Q: The target is a cupin domain-containing protein from Enterobacteriaceae.

Target sequence: MYQRCFDNASETLFVAGKTPRLSRFAFSDDPKWESGHHVHDNETELIYVKKGVARSTIDSSLYVAHADDIVVIERGRLHAVASDVNDPATTCTCALYGFQFQGAEENHLLQPHSCP

Starting antibody Fv, with heavy (HC) and light (LC) chains each numbered sequentially: VH: QVQLQQSDAELVKPGASVKISCKASGYTFTNYVMHWAKQKPEQGLEWIGYINAGADYIKYNEKFKGKATLTADKSSSTAYMQLNSLTSEDSAVYFCKRTGHKHWGQGTTLTVSS VL: DIQMTQSPASLSVSVGETVTITCRASENIGYDLAWYQQKQGKSPQLLVYAADNLADGVPSRFSGSGSGTQYSLKINSLQSEDFGSYYCQHSDRGPWTFGGGTRLEIK

In silico complex, binder last:
Amino acid sequence: MYQRCFDNASETLFVAGKTPRLSRFAFSDDPKWESGHHVHDNETELIYVKKGVARSTIDSSLYVAHADDIVVIERGRLHAVASDVNDPATTCTCALYGFQFQGAEENHLLQPHSCP
Amino acid sequence: QVQLQQSDAELVKPGASVKISCKASGYTFTNYVMHWAKQKPEQGLEWIGYINAGADYIKYNEKFKGKATLTADKSSSTAYMQLNSLTSEDSAVYFCKRTGHKHWGQGTTLTVSS
Amino acid sequence: DIQMTQSPASLSVSVGETVTITCRASENIGYDLAWYQQKQGKSPQLLVYAADNLADGVPSRFSGSGSGTQYSLKINSLQSEDFGSYYCQHSDRGPWTFGGGTRLEIK
């Protein structure tokens, strides 16, 4: 087992007092699960695919996630997620809010203008 | 910086139509929904609906179906709301707002006067 | 749709007082509640999101609390710039629903 501990990660990554809080944790092994199109104003979702395939539409783009992939759905993005008909997904979802990276909008993982 | 610039105030007669614009800058327009809300004087806000130009997806409050039509132009990063068959009940300030609670347009005052 | 019942509709208070404004949701909305301040002729300004998370630049005299169906905005040591209208909002999934508003006036 390998472990690394880093000093001041929260202080250098997050605006003071704006570290992540967990709003929801969910597990699904329903082979026919689907969410339909929706948007979250407050939270960013992380969807871990434990088994099978999950299909995610974020805005107009399709993303195919396989076992051990993580789908990141940033706050404010229109999205729909479904288990694949031919290789149904088992997923774990965390929803996070209350965080702000230095130089970024609240509850977003990526900084605006962070990369050319 | 996120900015939402709405079109100027409108004074119109009953029965006419109006199209209010909301020009967005400072973010990727197609990545976020644009909400529209109505506020009559001395009253609360009512949600009209939202549009995602990236997905060509629109959701309306049932109360405003038939009254409001939401469109967007990706090339100009501009959202539009058309209001039809205007009556005095449509006199209000209309706001556009990007998802995220903080980013509101300045409002467009619509006055419907006979 | 979820209905938000906000009270009081208006409140007359003096600078330095503490006020509490409440919102009741017609069903459990968890943390999905925001509070806005609106000055006359201006767009709403976010005060609190996710029930108790203070927005950037908002003075610490403001605080939100509550969960489930009952929510409160508290303003300690009220300042002259705090007069105006206040709205609660449920927004995270489905349609936005706003409270009827609270007009906060100087006594």

A: All structures and binding effects discussed here are computed, not measured.

Q: What does LC A50K do in CDR-L2?

A: Predicted binding is unchanged. Lysine keeps alanine's contact with target Tyr97 and adds a salt bridge to target Glu43, but LC Asp92 loses some of its hold on target His40 and Asp41. Gains and losses may cancel. The starting design remains the baseline.

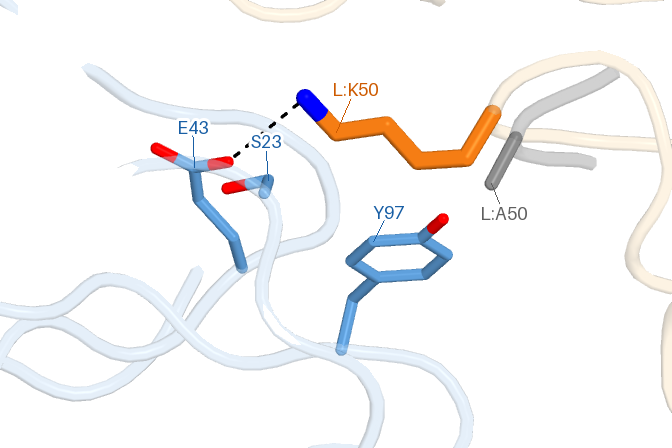
LC A50K beside target Ser23, Glu43 and Tyr97, with the old side chain gray, the new one orange and target residues blue. In every panel, a dashed line is a polar contact in that particular model; only those that persist from model to model count as bonds in the text.

Q: And HC G100R, in CDR-H3?

A: It is predicted to be harmless, with no gain, so the baseline stays. Glycine only grazes target Asp41. Arginine forms a salt bridge with target Glu74 but also lies against target Arg75, whose like charge may offset the benefit.

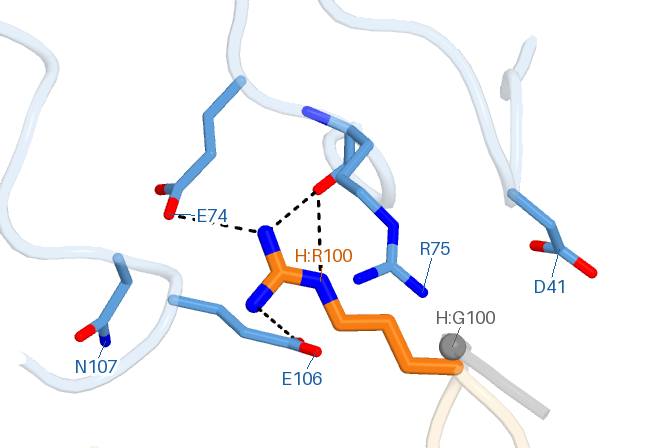
HC G100R with target Asp41, Glu74, Arg75, Glu106 and Asn107.

Q: What about HC N31S in CDR-H1 together with LC A51T in CDR-L2?

A: The pair is predicted to be helpful and becomes the baseline. The direct contacts do not explain why: serine gives up asparagine's hydrogen bonds to target Arg77, and neither residue at LC 51 steadily touches the target. Elsewhere, LC Asp32 and LC Arg93 gain hydrogen bonds to target Asn42 and His38, respectively. Neither substitution can be credited alone.

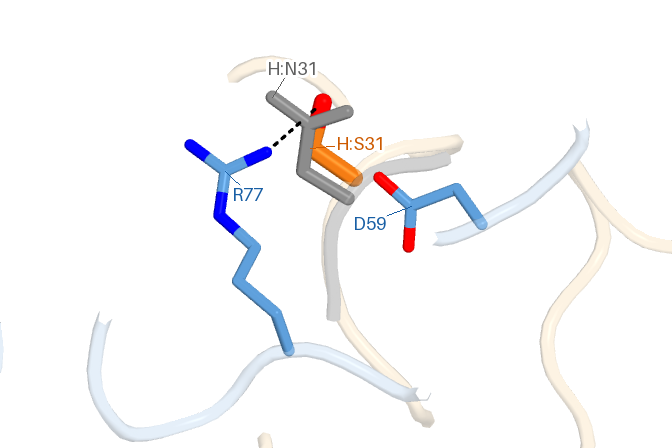
HC N31S with target Asp59 and Arg77.

Q: How does LC D52L fare in CDR-L2?

A: The predicted effect is strongly negative, and it is discarded. Aspartate forms a salt bridge with Arg21 on a target strand. Leucine cannot pair with that charge, and the complex no longer has a reliable modelled arrangement, suggesting that the bridge is an anchor.

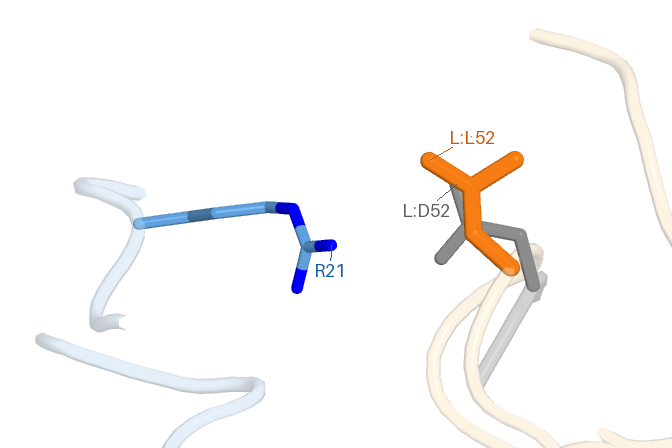
LC D52L with target Arg21.

Q: What happens with HC Y50N in CDR-H2 plus LC L54K in CDR-L2?

A: This design is predicted to bind far more weakly and is dropped. HC Tyr50 covers target Val39 and Leu78, a nonpolar patch that a small polar asparagine would suit poorly. LC Leu54 bonds to target Lys18 through its backbone, and lysine could bring a like charge nearby. With no dependable pose, either substitution could be responsible.

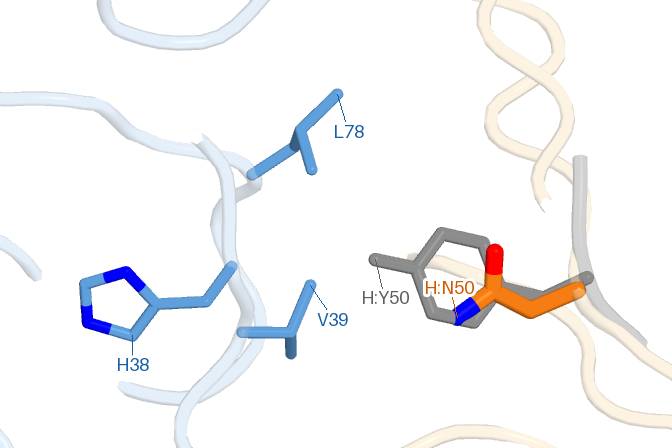
HC Y50N with target His38, Val39 and Leu78.

Q: And HC N52H, in CDR-H2?

A: Predicted binding is improved, making this the baseline. Asparagine hydrogen-bonds to target Asp59 and touches target Leu78. Histidine does both and also rests its ring against Asp59, so it probably fills the site better while keeping the polar link.

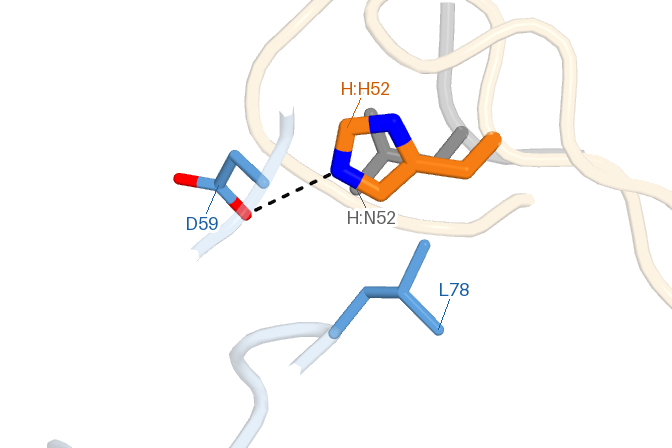
HC N52H with target Asp59 and Leu78.

Q: What does LC Y31R do in CDR-L1?

A: It is computed to be unfavorable and is not kept. Tyrosine nestles against target Ser23, Asn42 and Tyr97 and hydrogen-bonds to target Glu43. Arginine loses all of this and ends up near target Arg21, apparently trading a fitted ring for repulsion.

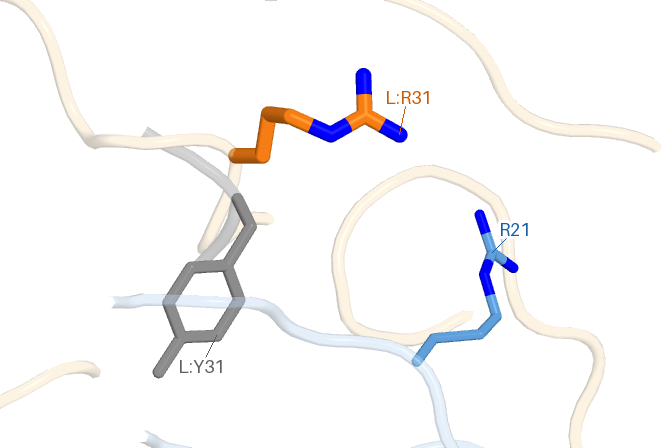
LC Y31R with target Arg21, the old binder overlaid on the new pose.

Q: What about LC Y31W/D32Y in the same loop?

A: Predicted binding is reduced, so the baseline holds. Of tyrosine's partners, tryptophan retains only target Tyr97. The new LC Tyr32 takes over the hydrogen bond to target Glu43, while aspartate's bond to target Asn42 disappears. The larger rings may fit less well together, though their effects cannot be separated.

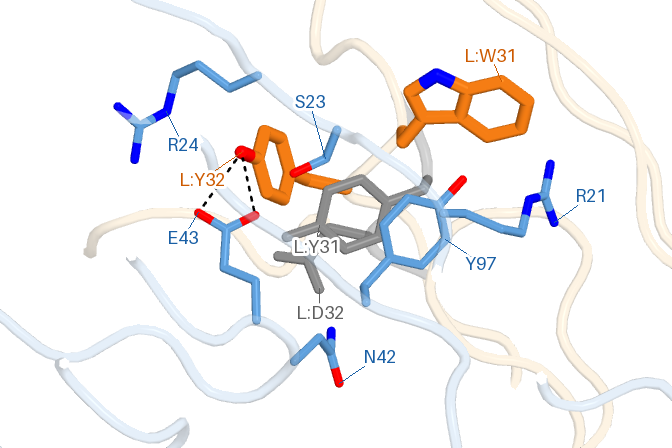
LC Y31W/D32Y with target Arg21, Ser23, Arg24, Asn42, Glu43 and Tyr97.

Q: How does HC Y57S fare in CDR-H2?

A: It is predicted to be harmful and is set aside. Tyrosine spans target His37 and Leu78, whereas serine only just reaches Leu78. The loss of the ring's broad surface is the likely cost.

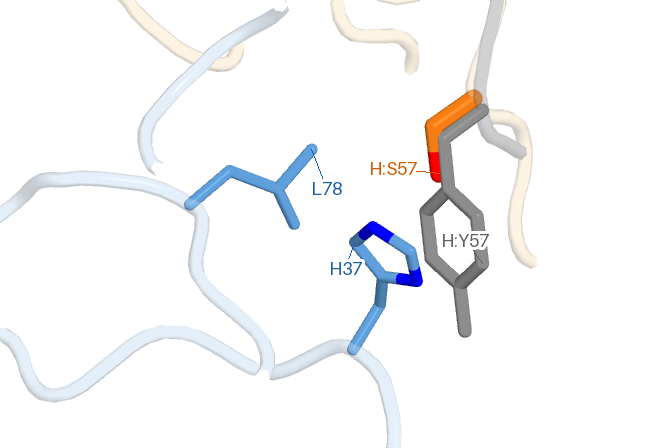
HC Y57S with target His37 and Leu78.

Q: And HC A55K/Y57V in CDR-H2, combined with LC Y31P?

A: The set is computed to be highly unfavorable and is dropped. It removes the rings of HC Tyr57 and LC Tyr31 and puts a long, charged side chain where HC Ala55 meets target Ser60. No convincing pose emerges. Losing both rings is a plausible cause, but the blame cannot be divided.

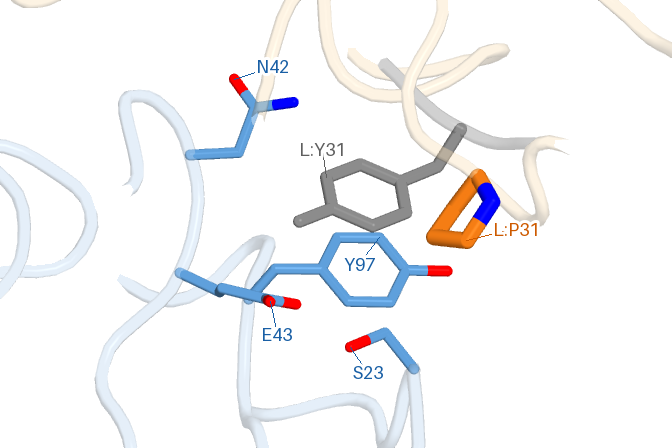
LC Y31P with target Ser23, Asn42, Glu43 and Tyr97.

Q: What does HC H52M do?

A: Predicted binding is sharply reduced, and histidine stays. Methionine still touches target Asp59 and Leu78 but makes no hydrogen bond to Asp59. Since asparagine and histidine both supply one, this position seems to need a donor, and bulk alone is not enough.

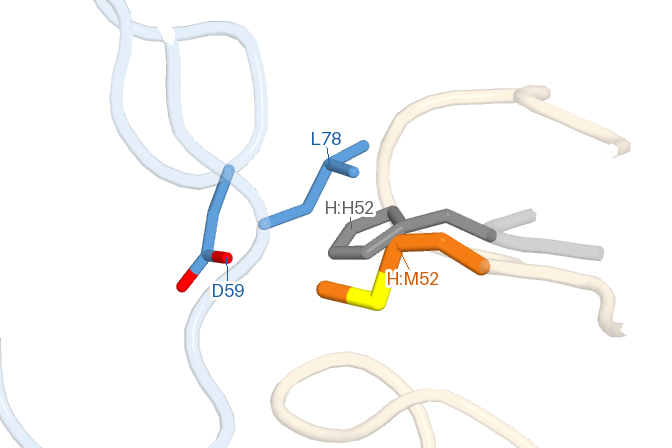
HC H52M with target Asp59 and Leu78.

Q: What about HC Y57G with LC S91I in CDR-L3?

A: The pair is predicted to be very harmful and is not carried forward. Glycine removes the ring lying on target His37 and Leu78, while isoleucine adds a branched nonpolar group where serine skims target Asp41 and Asn42. Either could contribute, and the pose is too uncertain to tell.

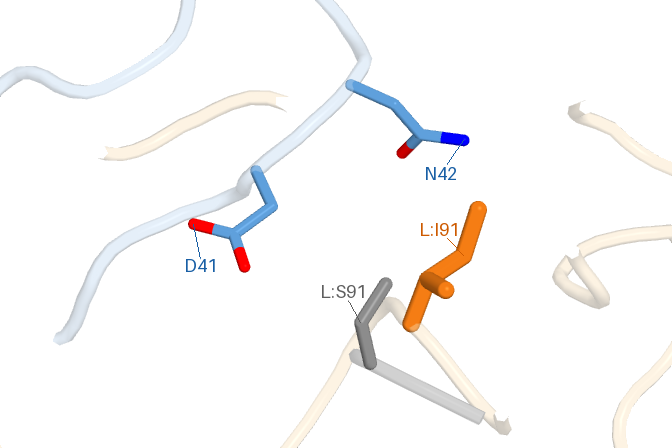
LC S91I with target Asp41 and Asn42.

Q: How does HC R98E in CDR-H3 fare alongside LC Y31F/S91F?

A: The predicted effect is negative, leaving the baseline in place. HC Arg98 has a salt bridge to target Glu106, while glutamate finds no steady partner. LC Phe31 stays against target Ser23 and Tyr97 but cannot hydrogen-bond to target Glu43. LC Phe91, like serine, hardly engages the target. The charge reversal is a plausible cost, but this trial does not isolate it.

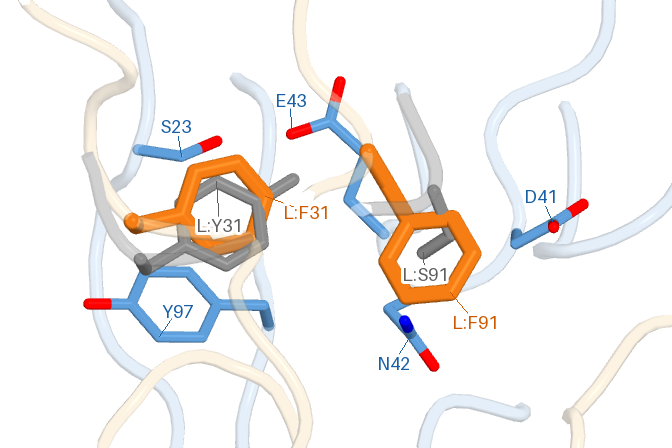
LC Y31F/S91F with target Ser23, Asp41, Asn42, Glu43 and Tyr97.

Q: And HC T99I/G100L in CDR-H3, with LC R93Y in CDR-L3?

A: This design is predicted to bind more tightly and becomes the baseline. HC 99 and 100 give up hydrogen bonds to target Asp41 but cover more surface: isoleucine keeps target Gly76 and adds Val39, and leucine lies along target Asp41, Arg75 and Gly76. LC Tyr93 preserves arginine's contacts with target His38 and His40 without its like charge near target Arg24. Better packing and less repulsion may both contribute.

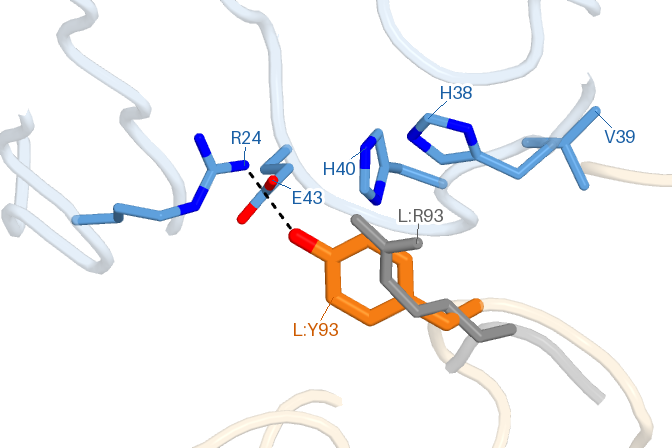
LC R93Y with target Arg24, His38, Val39, His40 and Glu43.

Q: What does LC Y31F do by itself?

A: It is predicted to be harmless, and the baseline keeps tyrosine. Phenylalanine loses the hydrogen bond to target Glu43 but sits against that residue and target Ser23, Asn42 and Tyr97. The ring therefore seems to matter more than the hydroxyl, which also points to the other substitutions in the HC R98E trial.

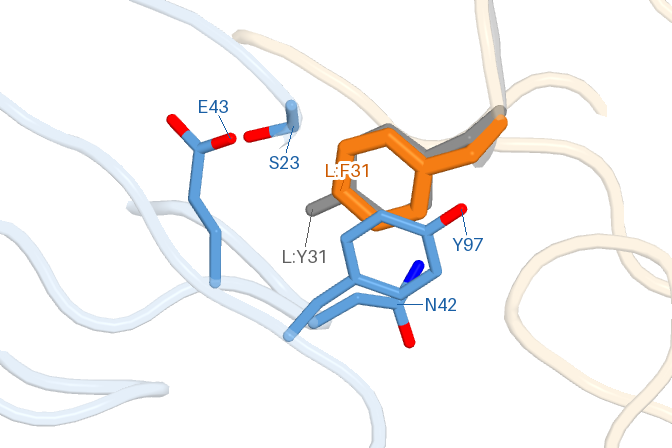
LC Y31F with target Ser23, Asn42, Glu43 and Tyr97.

Q: What about LC N53I/W96E, in CDR-L2 and CDR-L3?

A: Predicted binding is about the same, so neither is adopted. Isoleucine settles against target Arg21, which asparagine only brushes. Glutamate replaces tryptophan's light contact with target Asp41 by a like charge. The effects may offset each other, or both may be small.

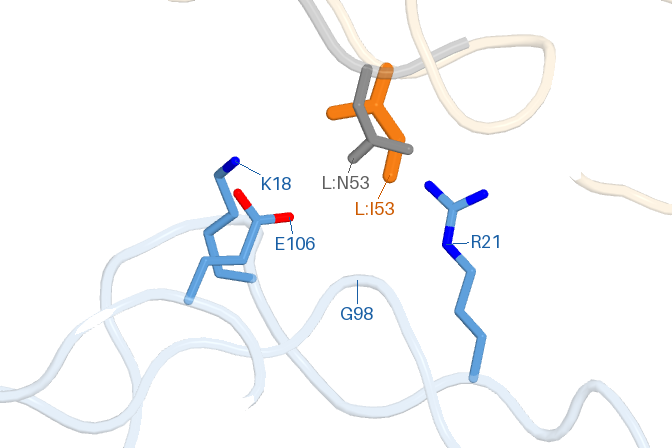
LC N53I with target Lys18, Arg21, Gly98 and Glu106.

Q: How does LC P95L fare in CDR-L3?

A: It is computed to be favorable and becomes the baseline. Neither proline nor leucine steadily touches the target, so direct contacts offer no explanation. Releasing proline's backbone constraint may let the loops resettle: LC Tyr31 gains packing against target Glu43, and LC Asp32 against target Asn42, although LC Asp92 loses its hydrogen bond to target His40.

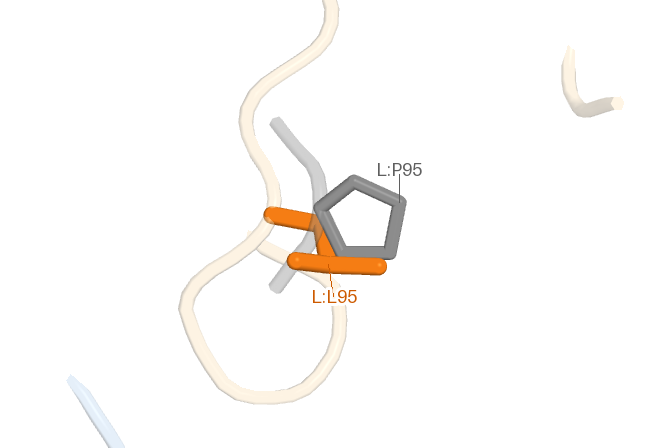
LC P95L, with no target residue near enough to draw.

Q: And LC A50Y?

A: It is predicted to bind more weakly, and alanine stays. Beyond alanine's contact with target Tyr97, tyrosine reaches target Ser23 and Asn42 and hydrogen-bonds to target Glu43. But LC Tyr31 loses its own contacts with Ser23 and Asn42, suggesting that the rings compete for the same site.

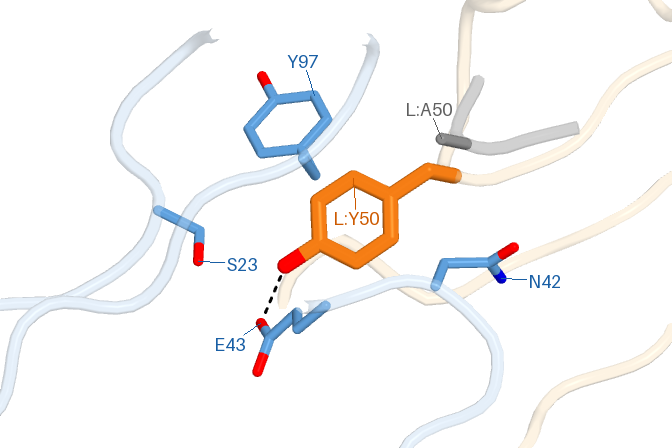
LC A50Y with target Ser23, Asn42, Glu43 and Tyr97.

Q: Which design is best overall?

A: The one carrying HC N31S/N52H/T99I/G100L and LC A51T/R93Y/P95L. It is predicted to bind much more tightly than the starting design, with a confidently modelled interface.

Its sequence: VH: QVQLQQSDAELVKPGASVKISCKASGYTFTSYVMHWAKQKPEQGLEWIGYIHAGADYIKYNEKFKGKATLTADKSSSTAYMQLNSLTSEDSAVYFCKRILHKHWGQGTTLTVSS VL: DIQMTQSPASLSVSVGETVTITCRASENIGYDLAWYQQKQGKSPQLLVYATDNLADGVPSRFSGSGSGTQYSLKINSLQSEDFGSYYCQHSDYGLWTFGGGTRLEIK

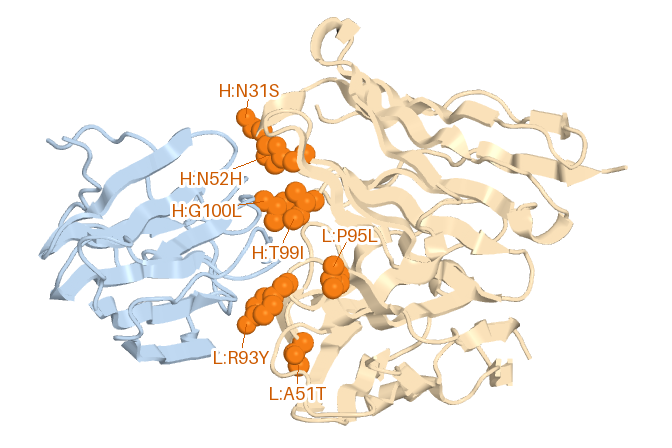
The whole final complex, target pale blue and binder pale orange, with side chains that differ from the start as orange spheres.

Q: What does this target want from a binder?

A: The predictions favor an acidic LC 52 facing target Arg21 and a hydrogen-bond donor at HC 52, preferably histidine, facing target Asp59. They favor tyrosine or phenylalanine at LC 31 against target Ser23, Asn42, Glu43 and Tyr97, and an aromatic ring at HC 57 over target His37 and Leu78. Leucine is preferred to proline at LC 95, probably for indirect reasons.

Support from combined substitutions is less specific. It favors keeping HC Tyr50 on target Val39, nonpolar HC 99 and 100 around target Val39, Arg75 and Gly76, and tyrosine at LC 93 beside target His38 and His40.

The predictions argue against nonpolar replacements at either position 52, arginine at LC 31, a small HC 57, and a ring at LC 50 that crowds its neighbor. Added salt bridges from LC 50 or HC 100 bring no predicted gain.